# An antibody Fv against the bacterial UPF0102 protein FDZ69_08450

Target sequence: MTEARLSLGRLGEDLAVRHLEQRGFTILARNHRTPVGELDIVARDRSHLLFIEVKTRRSTAFGVPAEAVGARKQRQIVRAAQWYLASRRFPDLQPRFDVIAVIAGRGEPAVTHIANAFGL

Starting Fv, numbered sequentially along each chain: VH: QVQLVESGPGLVQPSQSLSITCTVSGFSLTRYFIHWVRQSPGKGLEWLGVILMLGDAAYNAAFISRLSITKDNSKSQVFFKMNSLQPNDTAVYYCDRSSFITFGSDYWGQGTLVTVSA VL: DVLMTQSPLSLPVSLGDQASISCRSSQTLPEEFDFIFLEWYLQKPGQSPKLLIYKASKRAYGVPDRFSGSGSGTDFTLKISRVEAEDLGVYYCFQTHELPYTFGGGTKLEIK

All structures and binding effects described here are computed predictions, and none has been measured.

## The light-chain loops and CDR-H3

What happens when light-chain F33Y, T96S and Y101L are combined? Phe33 rests on target Ile27 and Leu28, while Thr96 and Tyr101 hydrogen-bond to the backbone of target Ser87 and Ala86, respectively.

Prediction: The variant underperforms the starting design badly in silico, with no reliable pose. Disturbing both CDR-L3 hydrogen bonds may matter, but no substitution can be singled out.

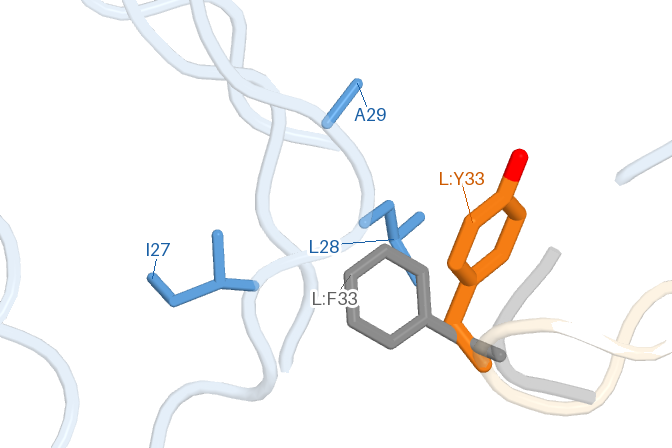
Light-chain F33Y, overlaid on the earlier pose, near target Ile27 and Leu28, with the old side chain gray, the new one orange and target residues blue. Throughout, dashed lines are the polar contacts of just the one model drawn; some don't hold up in repeat predictions, and the text doesn't count them.

What if light-chain F33Y is paired with F37Y instead? Each adds a hydroxyl to a ring, the first against target Ile27 and Leu28, the second against Ser87 and Arg88.

Prediction: This pair is far inferior by the score, and its placement is uncertain. Burying a hydroxyl without a partner could be costly at either site.

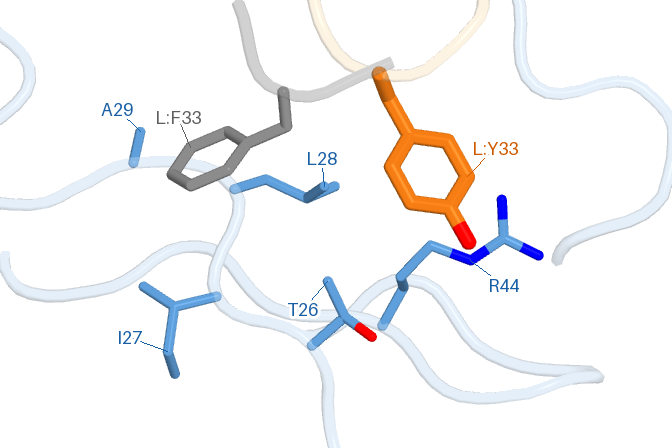
Light-chain F33Y near target Ile27, Leu28 and Arg44.

How do heavy-chain F100Y and light-chain E39Y fare? Phe100 lies along target Ser87 to Arg89 and shares a backbone hydrogen bond with Phe90. Glu39 forms a salt bridge with target Arg89.

Prediction: They underperform by a wide margin in silico, leaving no dependable complex. Tyrosine cannot supply glutamate's charge, so Arg89 may be left poorly compensated.

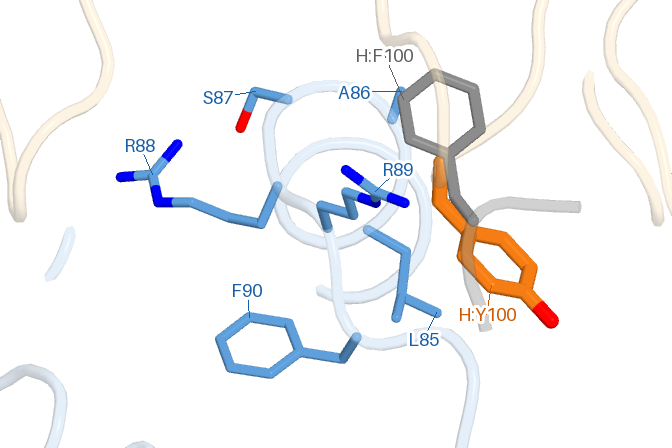
Heavy-chain F100Y beside target Ser87 to Phe90.

## The heavy chain along the target helix

Consider heavy-chain L52Y, D56E and D106S: what follows? Leu52 touches target Gln82 and Trp83, Asp56 pairs with Arg79 and hydrogen-bonds to Trp83, and Asp106 pairs with Arg89.

Prediction: By the score, the variant is much inferior, and its binding mode is unresolved. Two larger side chains may crowd the helix while serine gives up a charge.

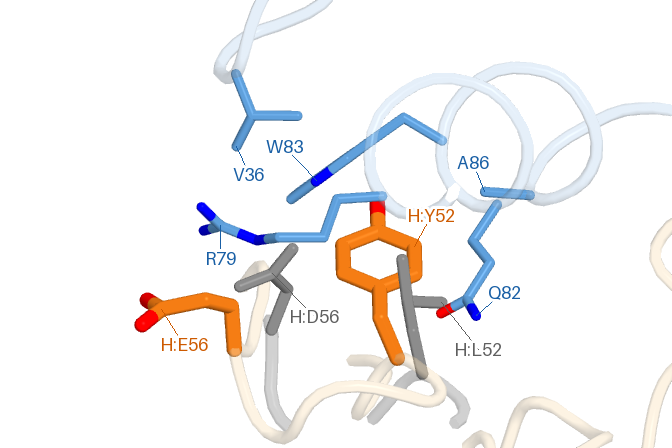
Heavy-chain D56E and L52Y, overlaid on the earlier pose, near target Arg79, Gln82 and Trp83.

And heavy-chain D56S with I101M? Asp56 engages target Arg79 and Trp83, while Ile101 sits against Leu85 and Pro95.

Prediction: Again the variant underperforms heavily in silico, without a trustworthy pose. Serine cannot form the salt bridge, though the more flexible methionine could also contribute.

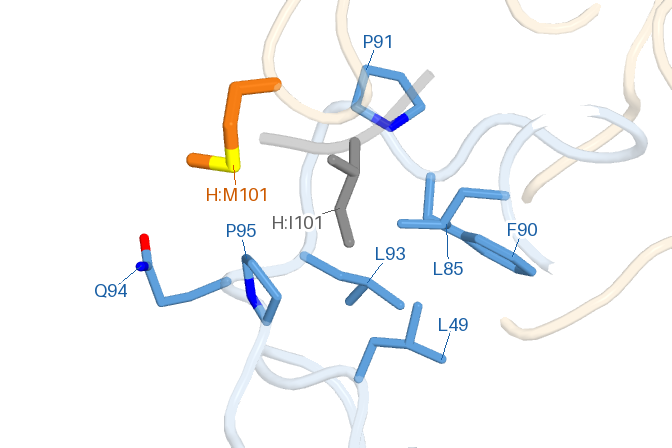
Heavy-chain I101M near target Leu85 and Pro95.

## CDR-L3 and the neighbouring loops

What comes of heavy-chain S98T with light-chain H97K and Y101L? Ser98 grazes target Arg89, His97 has no stable contact, and Tyr101 touches Ala86 and Ser87, hydrogen-bonding to the Ala86 backbone.

Prediction: This variant far outperforms the starting design in silico and becomes the running best. Thr98 leans on target Arg89, Lys97 brushes Ser87 and Arg88, and Leu101 touches Ser87.

The pose shifts, bringing light-chain Phe33 and Phe35 onto target Arg44, and Phe35 onto Leu93. Heavy-chain Phe100 loses its backbone hydrogen bond, and the salt bridges from heavy-chain Asp106 and light-chain Glu32 disappear. Better overall packing may outweigh those losses. Y101L also appeared in the first variant, so its effect cannot be judged apart from its companions.

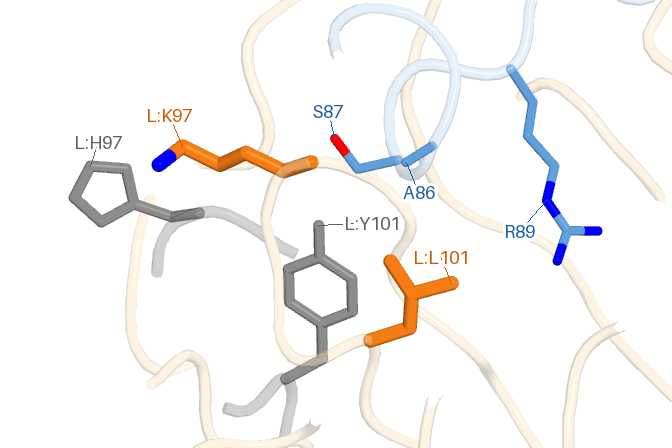
Light-chain Y101L and H97K near target Ala86, Ser87 and Arg89.

On this new background, what do light-chain F33W and E98R do? Phe33 now contacts target Thr26 and Arg44, and Glu98 just reaches Ser87.

Prediction: The pair is far inferior to the running best by the score, with no settled pose. Tryptophan may be too bulky, or the arginine may be repelled by this arginine-rich surface.

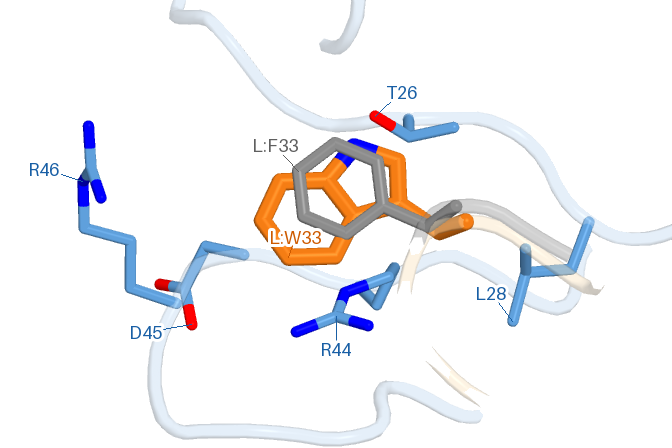
Light-chain F33W, overlaid on the earlier pose, near target Thr26 and Arg44.

What about heavy-chain L54G with light-chain K97R and L101M? Leu54 covers target Val78, Arg79 and Gln82, and its backbone hydrogen-bonds to Gln82. Lys97 brushes target Ser87 and Arg88, and Leu101 touches Ser87.

Prediction: The variant roughly ties in silico, so the running best stays. Gly54 keeps the hydrogen bond, which needs no side chain, Met101 still touches Ser87, and Arg97 makes no lasting contact. The two salt bridges lost earlier return as the newly gained aromatic packing goes, perhaps an even trade.

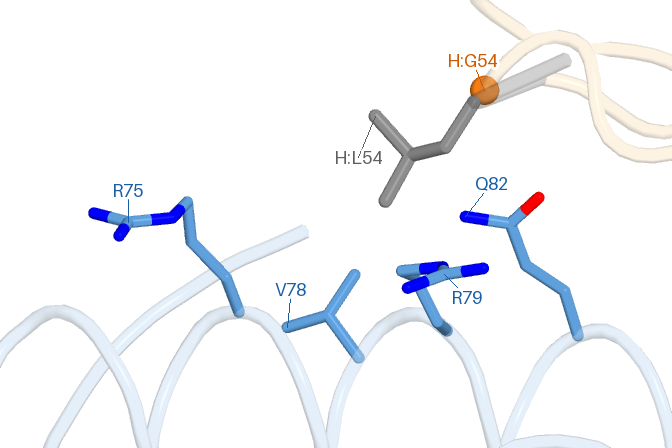
Heavy-chain L54G beside target Val78, Arg79 and Gln82.

## The aromatic residues and their surroundings

How does the interface respond to heavy-chain L52I and light-chain F35D? Leu52 contacts target Gln82, Trp83 and Ala86, while Phe35 spans Arg44, Phe90 and Leu93.

Prediction: The variant underperforms sharply in silico. Asp35 gains a salt bridge with Arg44 and still touches Phe90 but loses Leu93, and Ile52 no longer reaches Ala86. A new charge pair apparently does not repay the lost nonpolar packing.

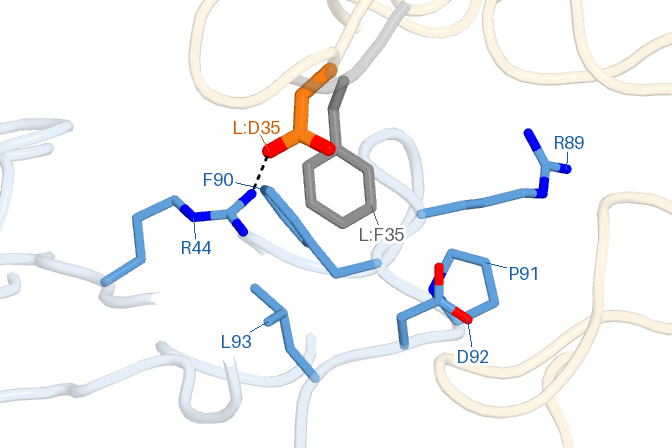
Light-chain F35D among target Arg44, Phe90 and Leu93.

What if heavy-chain I101S joins light-chain F37Y and L101D? Ile101 now only skims target Pro91, Gln94 and Pro95. Phe37 lies on target Arg88 and Phe90, and Leu101 on Ser87.

Prediction: The score puts this variant far below the running best. Ser101 and Asp101 scarcely reach the target, Tyr37 trades Phe90 for Arg89, and light-chain Phe35 slips off Arg44 and Phe90. Making three nonpolar positions more polar probably loosens the fit.

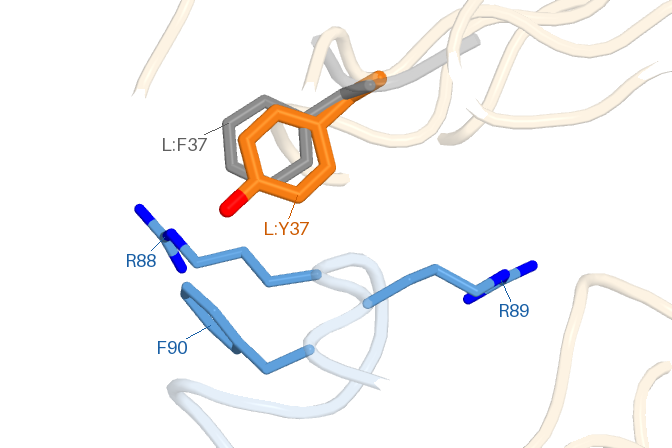
Light-chain F37Y beside target Arg88, Arg89 and Phe90.

Where do heavy-chain D56T and F103L, with light-chain Y54E, lead? Asp56 holds target Arg79 and Trp83, while Phe103 and the framework residue Tyr54 both rest on target Pro91.

Prediction: The result is much inferior by the score, and no convincing pose emerges. Proline stacks well against aromatic rings, so removing both may hurt, as may losing the aspartate's charge.

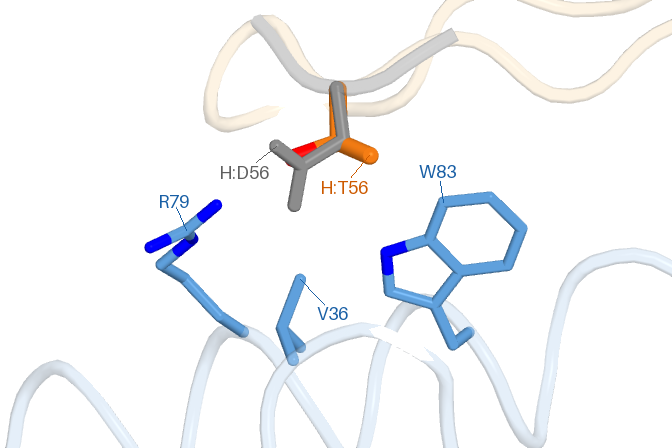
Heavy-chain D56T, overlaid on the earlier pose, near target Arg79 and Trp83.

What is the effect of heavy-chain F33I with light-chain F33H and E39W? Heavy-chain Phe33 touches target Gln82 and Leu85, light-chain Phe33 touches Thr26 and Arg44, and Glu39 pairs with Arg89.

Prediction: In silico the variant underperforms greatly and cannot be placed with confidence. As with E39Y, a large ring replaces Arg89's acidic partner, although either Phe33 substitution could share responsibility.

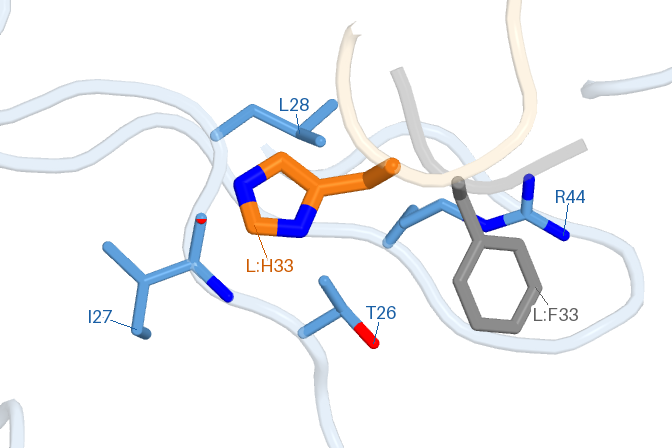
Light-chain F33H near target Thr26 and Arg44.

## CDR-H2 and the light-chain rim

How do heavy-chain T98N and light-chain D34H and K97Y compare? Thr98 leans on target Arg89, Asp34 forms a salt bridge with Arg44, and Lys97 brushes Ser87 and Arg88.

Prediction: They are plainly inferior by the score. Asn98 hydrogen-bonds to Arg89 and Tyr97 to Ser87 and Arg88, but His34 loses steady contact. The missing salt bridge may cost more than the new hydrogen bonds provide.

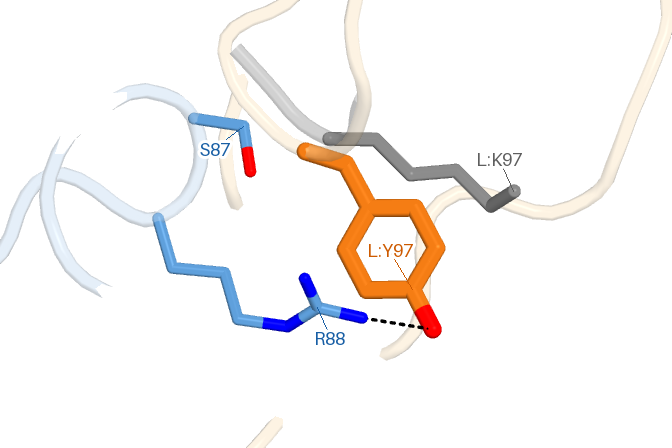
Light-chain K97Y beside target Ser87 and Arg88.

What do heavy-chain A57G and light-chain L99P bring? Ala57 grazes target Trp83, while Leu99 sits on Ala86 and Ser87.

Prediction: The pair underperforms by a large margin in silico. Gly57 still grazes Trp83, but Pro99 loses its hold, and heavy-chain Asp56 loses its hydrogen bond to Trp83. Altered backbone flexibility may disturb both loops.

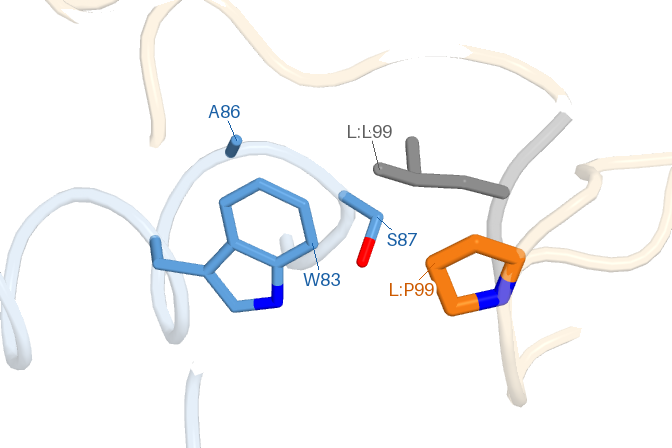
Light-chain L99P near target Trp83, Ala86 and Ser87.

What do heavy-chain A58P and light-chain E32L bring? Ala58 sits on target Trp83, while Glu32 grazes Leu28, Arg44, Tyr84 and Phe90.

Prediction: The pair is superior by the score and becomes the running best. Pro58 stays on Trp83, and Leu32 settles against Phe90. Leucine probably suits this aromatic neighbour better than an unpaired charge does, and proline may stiffen CDR-H2, but their contributions cannot be separated.

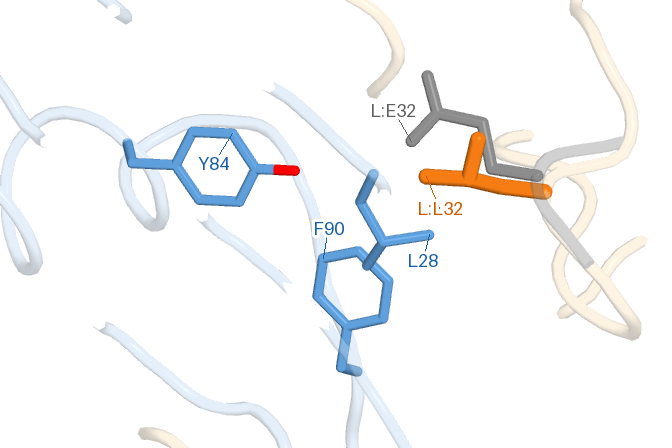
Light-chain E32L near target Leu28, Tyr84 and Phe90.

What happens with heavy-chain L52H, L54D and F103L? Leu52 contacts target Gln82, Trp83 and Ala86, Leu54 covers Val78, Arg79 and Gln82, and Phe103 rests on Pro91.

Prediction: The variant badly underperforms the running best in silico and has no reliable pose. Since glycine was tolerated at position 54 in another combination, losing that leucine seems an insufficient explanation. The added polarity or the missing ring may matter more.

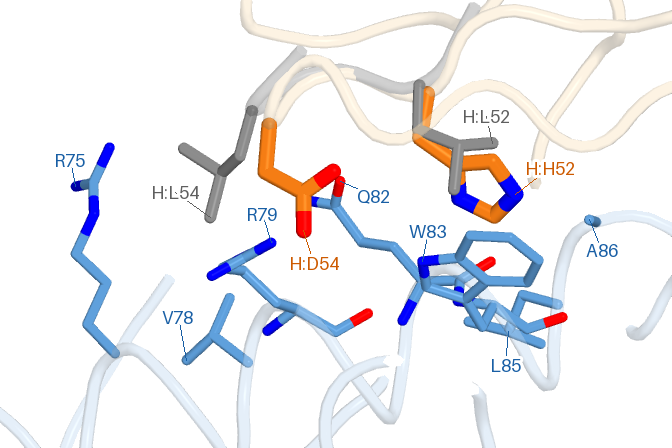
Heavy-chain L52H and L54D, overlaid on the earlier pose, near target Arg79, Gln82 and Trp83.

## What this target wants

The best design overall carries heavy-chain A58P and S98T with light-chain E32L, H97K and Y101L. It far outperforms the start in silico, and its interface is modelled with confidence.

Final sequence: VH: QVQLVESGPGLVQPSQSLSITCTVSGFSLTRYFIHWVRQSPGKGLEWLGVILMLGDAPYNAAFISRLSITKDNSKSQVFFKMNSLQPNDTAVYYCDRTSFITFGSDYWGQGTLVTVSA VL: DVLMTQSPLSLPVSLGDQASISCRSSQTLPELFDFIFLEWYLQKPGQSPKLLIYKASKRAYGVPDRFSGSGSGTDFTLKISRVEAEDLGVYYCFQTKELPLTFGGGTKLEIK

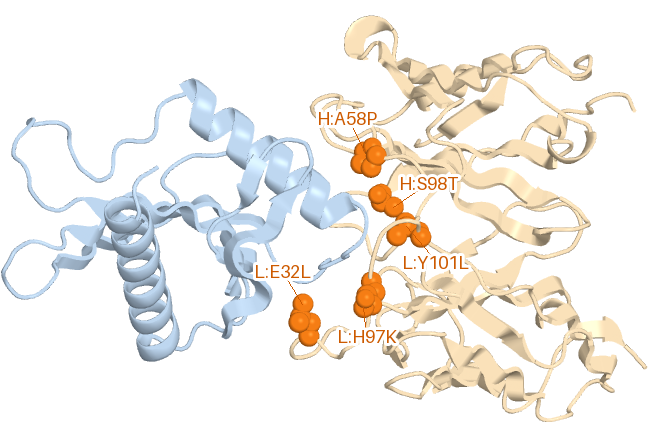
The final complex, with the target pale blue, the binder pale orange and side chains that differ from the start as orange spheres.

Along the target helix, the predictions favor nonpolar side chains at heavy-chain Phe33, Leu52 and Pro58, against Gln82, Trp83 and Leu85. Backbone hydrogen bonds from heavy-chain positions 53 and 54 secure Gln82, and heavy-chain Phe100 covers target Leu85, Pro95 and Leu120.

Around target Phe90 and Pro91, they favor rings and leucine: light-chain Leu32, Phe35, Phe37 and Tyr54, with heavy-chain Phe103. Light-chain Phe33 lies on target Arg44, while light-chain Leu99 and Leu101 cover Ser87.

They also favor keeping well-placed charges: heavy-chain Asp56 for target Arg79, and light-chain Asp34, Glu39 and Lys55 for Arg44, Arg89 and Asp92, respectively.

Because substitutions always came in groups, the cautions are inferences. The predictions argue against replacing those three acids, swapping the contacting rings, putting proline at light-chain position 99, or giving up nonpolar packing merely to gain a polar contact.